Nanobody substitutions against the McjB C-terminal domain

A phenylalanine in a loop marks this site on the target, an Actinomycetes protein containing a microcin J25-processing protein McjB C-terminal domain. The binder is a nanobody. All structures and binding changes here are computed predictions, not laboratory observations.

Target sequence: MVSVPVALGERARLSFAERCAALGCAAVARVLVSRSPRTLCRVLEAVRRGARPATEPQAARARHAVVTVSVRCAGNGCLQRSVATVLLCRLRGRWPQWCTGVRTEPFRAHAWVAVDGRPVGEPDDTRLYRPLLRVPR

Starting binder: EVQLVESGGGLVQPGGSLTLSCAASGFTISHYNIAWYRQAPGKKRELVAGVPVFEGPDYMDSVKGRFTISRDNAKNSVYLQMNSLRAEDTAVYYCAAISIDTGEIDYWGQGTLVTVSS

In silico complex, binder last:
């Protein structure tokens, strides 16, 4: 009997189609975050139009897919991660809240997605960030 | 060379006004939240005001109504207008550039001294 190979965990949970969609959204997000912040916000506002509100599980699944396929999005690339997540939700007809914020001491910035004001897939200290921008549902 | 340079500090009487400038060179401020900090003698550095990329300015409570922060991306600069100055506003004022991409402080200025004394 051939021994059972090591399980691949998170990669084993994504279909090929899900991987391709998440990779596409991460690539588009990388382009968008390199543009001016005004352009980014205008594009996200336009893309949101017509979408239904996302549920927390829908936003969480999208975020999970994005961090699974993109090392930068799994790491410290919070702006790209948040943009890719909302774009993937939009491909599925949904939109969560897109948020940015700052905290004091040290002064840091962050970007994330939220549902009903609650950050999705973020550490608890994300609540220390004062939200400065939201693209509403 | 990449740097932030503050200017405009000086000696002023209580109730007076100053305008601080923070000029960036070697990078553009368009992808940065810019914040002013201050450090008084014997105190920890504290946030004074910030001008985020995505939203309007924000201020610590003790300076609201007296200080106004503004951004001029065309001049690659940020300004802090300080009115109705008090002795407790005496400090070295620093600007900082916080990346919107990663959320980390990438650059600090060297500081400019503001002294408010009667």
């Amino acid at each position: 009997m051939v021994s059972v190979p090591v399980a691949l965990g998170e990669r084993a949970r994504l279909s090929f189609a899900e991987r391709c969609a998440a990779l596409g959204c991460a690539a588009v997000a990388r382009v968008l975050v390199s543009r001016s912040p005004r352009t980014l916000c205008r594009v996200l506002e336009a893309v949101r139009r017509g979408a239904r509100p996302a549920t927390e599980p829908q936003a969480a699944r999208a975020r999970h897919a994005v961090v699974t396929v993109s090392v930068r999005c799994a790491g410290n690339g919070c702006l790209q991660r948040s943009v890719a997540t909302v774009l993937l939700c939009r491909l599925r007809g949904r939109w969560p809240q897109w948020c940015t914020g700052v905290r004091t001491e040290p002064f840091r910035a962050h970007a994330w997605v939220a549902v009903d004001g609650r950050p999705v897939g973020e550490p608890d200290d994300t609540r220390l960030y004062r939200p400065l921008l939201r693209v509403p549902r | 060379e990449v740097q932030l340079v503050e200017s405009g500090g000086g000696l002023v009487q209580p109730g007076g006004s100053l305008t601080l400038s923070c000029a960036a060179s070697g990078f553009t401020i368009s992808h940065y939240n810019i914040a002013w900090y201050r450090q008084a003698p014997g105190k920890k550095r504290e946030l004074v005001a910030g001008v985020p990329v995505f939203e309007g300015p924000d201020y610590m409570d003790s300076v609201k109504g007296r200080f106004t922060i503004s951004r001029d991306n065309a001049k690659n600069s940020v300004y802090l207008q300080m009115n109705s100055l008090r002795a407790e506003d005496t400090a070295v004022y620093y600007c900082a550039a916080i990346s919107i991409d990663t959320g980390e402080i990438d650059y600090w200025g060297q500081g400019t001294l503001v002294t408010v004394s009667s």

Numbering is sequential along each chain, not by an antibody scheme. Each trial makes substitutions in the template, meaning the best binder so far.

Q: After Ile98Pro, is the binder predicted to bind the target more or less avidly?

A: Far less avidly, the prediction suggests. In the template, CDR3 Ile98 rests against target Phe107 and Arg108, whereas the variant cannot be placed reliably. Proline lacks an amide hydrogen and may distort the backbone. Ile98 stays.

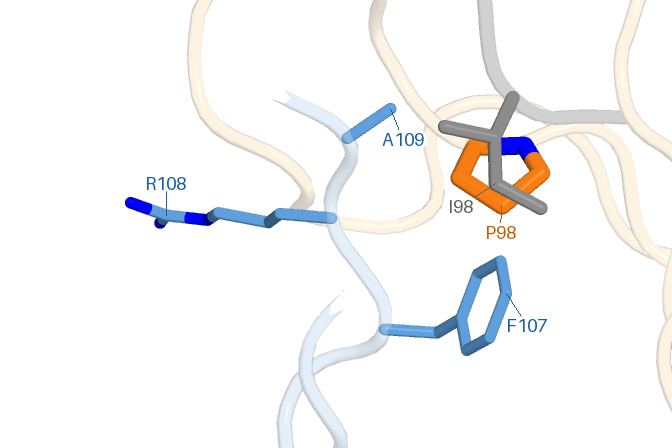
Ile98Pro overlaid on the template's pose, with the old side chain gray, the new one orange, and target Phe107, Arg108 and Ala109 blue. Here and below, any dashes link polar atoms that lie close in one sampled model; a bond that most other predictions lack is treated as absent in the text.

Q: Would you expect His31Leu/Asp101His to loosen the binder's hold?

A: Yes, the predicted hold loosens greatly, and the pair is dropped. Binder His31 hydrogen-bonds to the backbone of target Val33 and Arg35, while binder Asp101 pairs backbone to backbone with target Cys78 and Leu79. The variant yields no dependable structure, and neither substitution can be blamed alone.

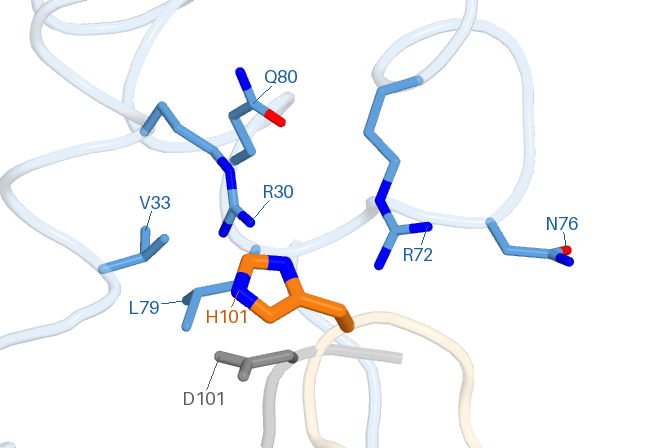
Asp101His, with target Arg30, Arg72 and Leu79.

Q: Does the Ile98Val/Asp106Ala variant bind less or more avidly than the template in the model?

A: Far more avidly, as modelled, and it becomes the template. Binder Val98 keeps isoleucine's contacts with target Phe107 and Arg108, and binder position 106 has no lasting contact before or after. The contacts neither explain the gain nor show which substitution supplies it.

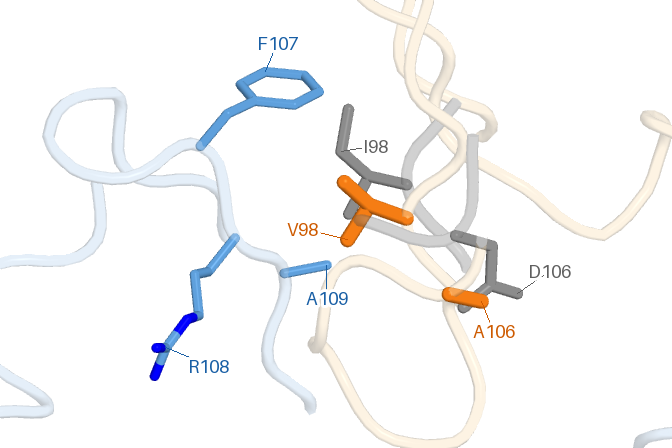
Ile98Val/Asp106Ala, with target Phe107, Arg108 and Ala109.

Q: What is the binding consequence of Ala35Met?

A: Sharply reduced predicted binding. CDR1 Ala35 lies against target Phe107, and the variant finds no convincing fit. A long methionine probably crowds a ring that alanine's methyl group accommodates. Ala35 stays.

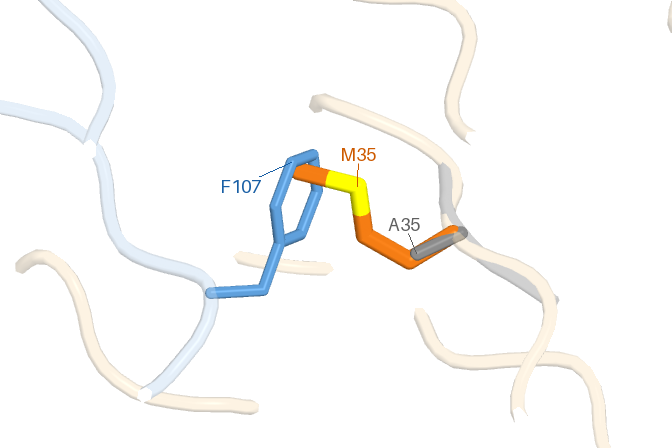
Ala35Met overlaid on the template's pose, with target Phe107.

Q: After Ala106Glu, is predicted binding stronger or weaker?

A: Stronger, by the calculation, and Glu106 is kept. Neither side chain at this CDR3 position touches the target consistently, so direct contacts offer no explanation.

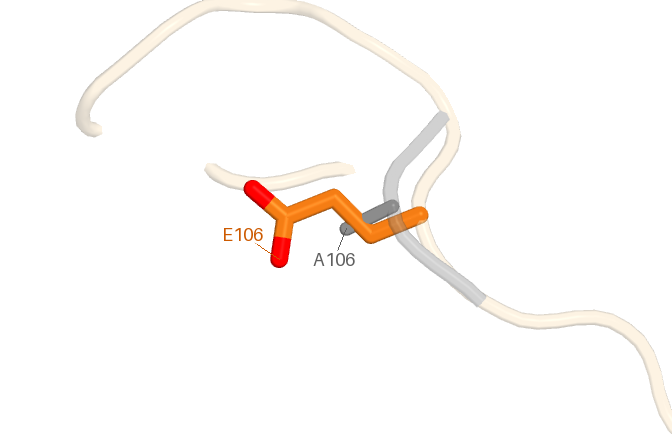
Ala106Glu, with no target residue near enough to draw.

Q: Would you expect Ile105Leu to weaken the binder's grip?

A: No, the computed grip tightens, and Leu105 joins the template. Both isomers only graze target Phe107 from CDR3. However, binder Tyr37 moves its hydrogen bond from the backbone of target Phe107 to that of Thr104. Target Phe107 also trades binder Leu47 for Ala96, and binder Val98 reaches target Ala109. The benefit may come from this resettling.

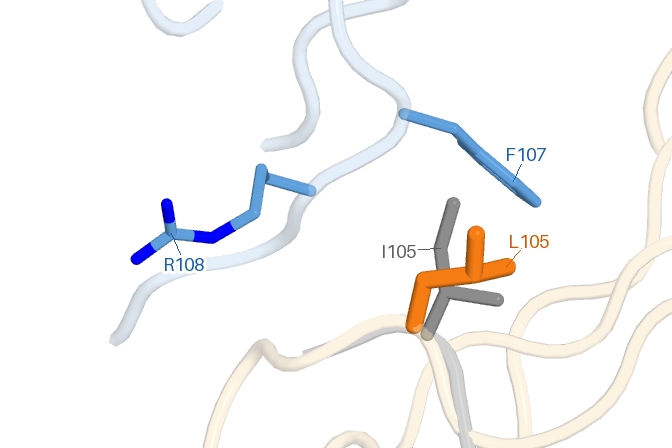
Ile105Leu, with target Phe107 and Arg108.

Q: Is the Glu55Arg variant expected to bind less or more avidly than the template?

A: About equally avidly in the model, so Glu55 stays. Both side chains lean on target Leu132 from CDR2. Arginine adds a hydrogen bond to the backbone of target Pro131 but brings positive charge near target Arg130, and the effects may cancel.

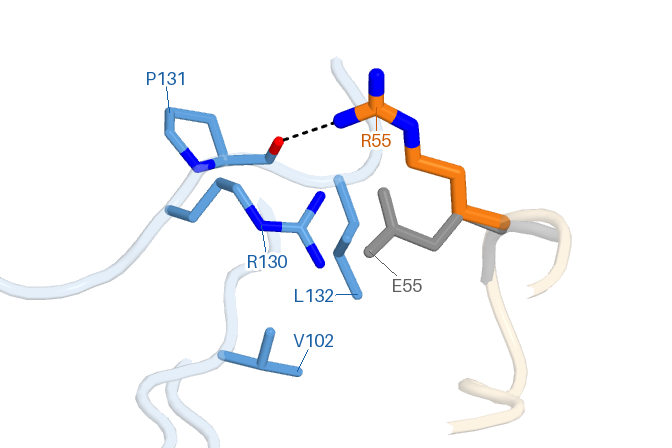
Glu55Arg, with target Arg130, Pro131 and Leu132.

Q: How would you summarise the effect of Ile100Trp?

A: Greatly reduced predicted binding, so Ile100 stays. This CDR3 isoleucine touches target Leu79, and tryptophan additionally reaches target Val33, Pro37 and Leu40. Binder Phe54 gains target Leu40 and Leu79, and binder Asp101 forms a salt bridge with target Arg72. These additions do not explain the loss, though the bulky ring may strain the fit.

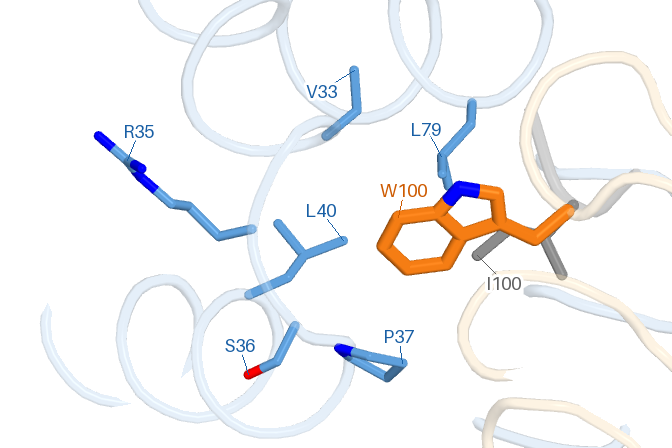
Ile100Trp, with target Val33, Pro37, Leu40 and Leu79.

Q: After Phe54Leu, does the modelled binder bind more or less avidly?

A: Far less avidly, by prediction, so Phe54 stays. Its ring extends from CDR2 to target Pro37, Cys41, Trp98 and Thr100. Leucine keeps only Pro37 and Cys41, and probably underfills this pocket. Binder Tyr37 also loses its bond to target Thr104, and binder Ala96 leaves target Phe107.

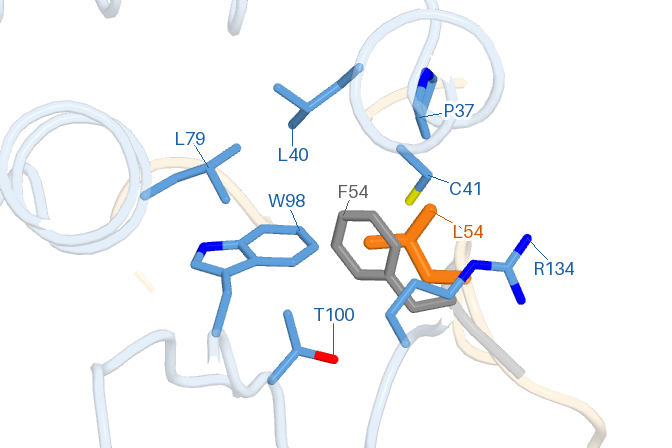
Phe54Leu, with target Pro37, Cys41, Trp98 and Thr100.

Q: Would you expect Asn33Trp to loosen the hold?

A: Yes, the computed hold loosens greatly, and Asn33 stays. This CDR1 asparagine sits against target Phe107. Tryptophan keeps that contact and adds target Val102, but the bond from binder Tyr37 to target Thr104 disappears. The larger side chain may displace the target's loop.

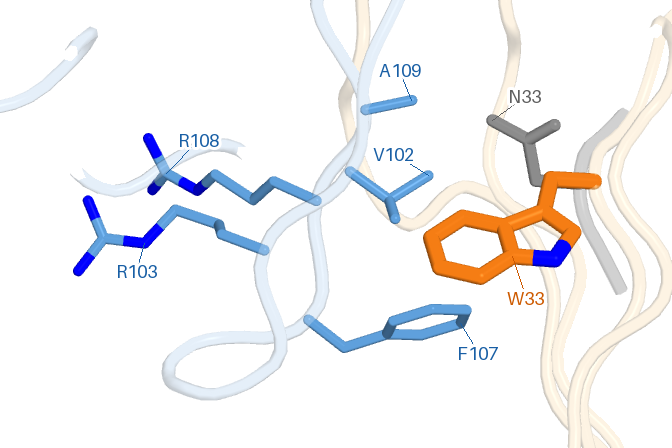
Asn33Trp, with target Val102 and Phe107.

Q: Should the Pro52Tyr variant be expected to bind less or more avidly than the template?

A: More avidly, the model says, and Tyr52 is carried forward. CDR2 Pro52 scarcely reaches target Val102, whereas tyrosine settles against both Val102 and Phe107. Its ring plausibly covers hydrophobic surface that proline leaves open.

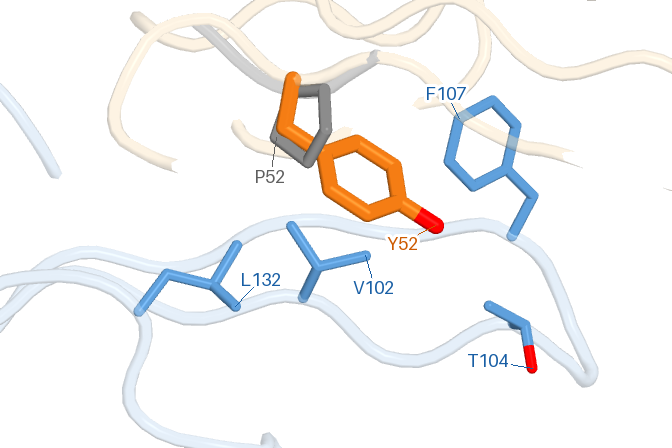
Pro52Tyr, with target Val102, Phe107 and Leu132.

Q: What does Val98Tyr do to binding?

A: Predicted binding falls steeply, so Val98 stays. Valine touches target Phe107, Arg108 and Ala109, but tyrosine retains only Phe107. Binder Tyr37 and Ala96 lose that ring, and Tyr37 also loses its bond to target Thr104. New contacts from binder His31, Leu47 and Glu55 apparently cannot compensate. Tyrosine is probably too large here.

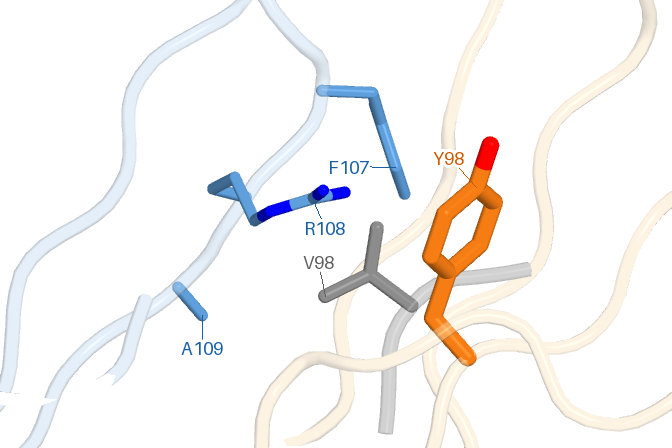
Val98Tyr, with target Phe107, Arg108 and Ala109.

Q: After Glu55Leu/Glu106Ala, is computed binding more or less avid?

A: More avid, by prediction, and both enter the template. Binder Leu55 keeps the contact with target Leu132, now nonpolar on both sides, and binder Ala106 meets target Phe107, which glutamate does not. Binder Glu104 gains contact with target Asn76 and a backbone hydrogen bond to target Arg108, while binder Val98 loses target Ala109. Glutamate outperforms alanine at 106 in an earlier template, but neither substitution is isolated in this one.

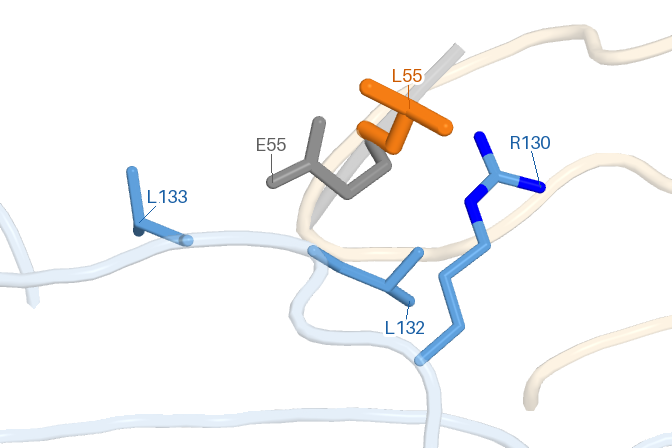
Glu55Leu, with target Arg130, Leu132 and Leu133.

Q: Would you expect His31Phe to slacken the binder's hold?

A: Yes, the predicted hold slackens, and His31 stays. Phenylalanine lies along target Arg35, Ser36 and Pro37 but cannot make this CDR1 histidine's hydrogen bonds to the backbone of target Val33 and Arg35. Binder Glu104 also loses target Asn76 and Arg108. Packing seems a poor replacement for those bonds.

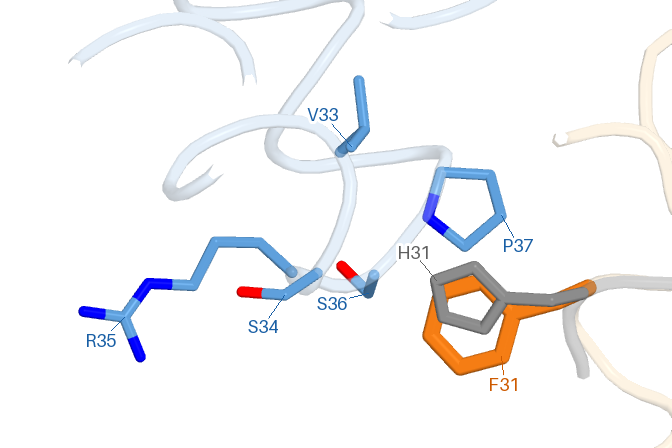
His31Phe, with target Val33, Arg35, Ser36 and Pro37.

Q: Is the Asp101Glu variant predicted to bind less or more avidly than the template?

A: About equally avidly, as computed, so Asp101 stays. Both residues make the same backbone bonds from CDR3 to target Cys78 and Leu79. The longer glutamate adds a salt bridge with target Arg30, perhaps offset by the cost of ordering flexible side chains.

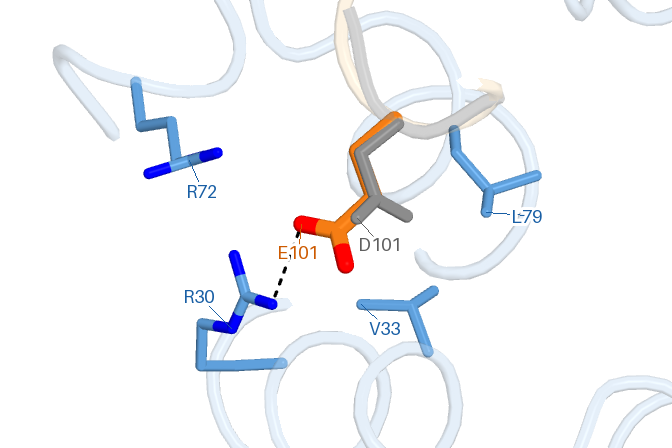
Asp101Glu, with target Arg30, Arg72 and Leu79.

The best design overall carries Pro52Tyr/Glu55Leu/Ile98Val/Ile105Leu/Asp106Ala. It is predicted to bind far better than the starting binder, with a confidently modelled interface.

Final binder: EVQLVESGGGLVQPGGSLTLSCAASGFTISHYNIAWYRQAPGKKRELVAGVYVFLGPDYMDSVKGRFTISRDNAKNSVYLQMNSLRAEDTAVYYCAAVSIDTGELAYWGQGTLVTVSS

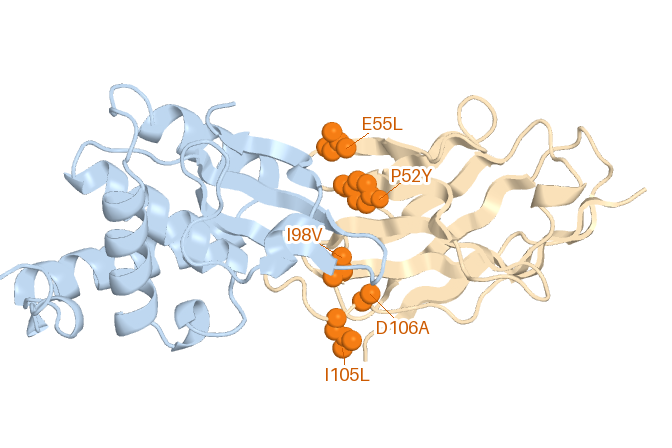
The final complex, with the target pale blue, the binder pale orange, and side chains that differ from the start as orange spheres.

The predictions favor a binder that surrounds target Phe107 without crowding it, using small side chains at binder positions 35, 96, 98 and 106 and tyrosines at 37 and 52, with leucine nearby at 105. In CDR2, they favor an aromatic ring at 54 for the pocket around target Pro37 and Trp98. The best design also sets binder Leu55 against target Leu132 and pairs binder Asp58 with target Arg130.

Elsewhere, the predictions favor a hydrogen-bonding histidine at binder position 31, a medium aliphatic side chain at 100 against target Leu79, and a CDR3 backbone that pairs with target Cys78, Leu79 and Ala109. Either acidic residue serves at binder position 101. They disfavor proline or tyrosine at binder position 98, phenylalanine at 31, leucine at 54, and extra bulk at 33, 35 or 100, even where it adds contacts.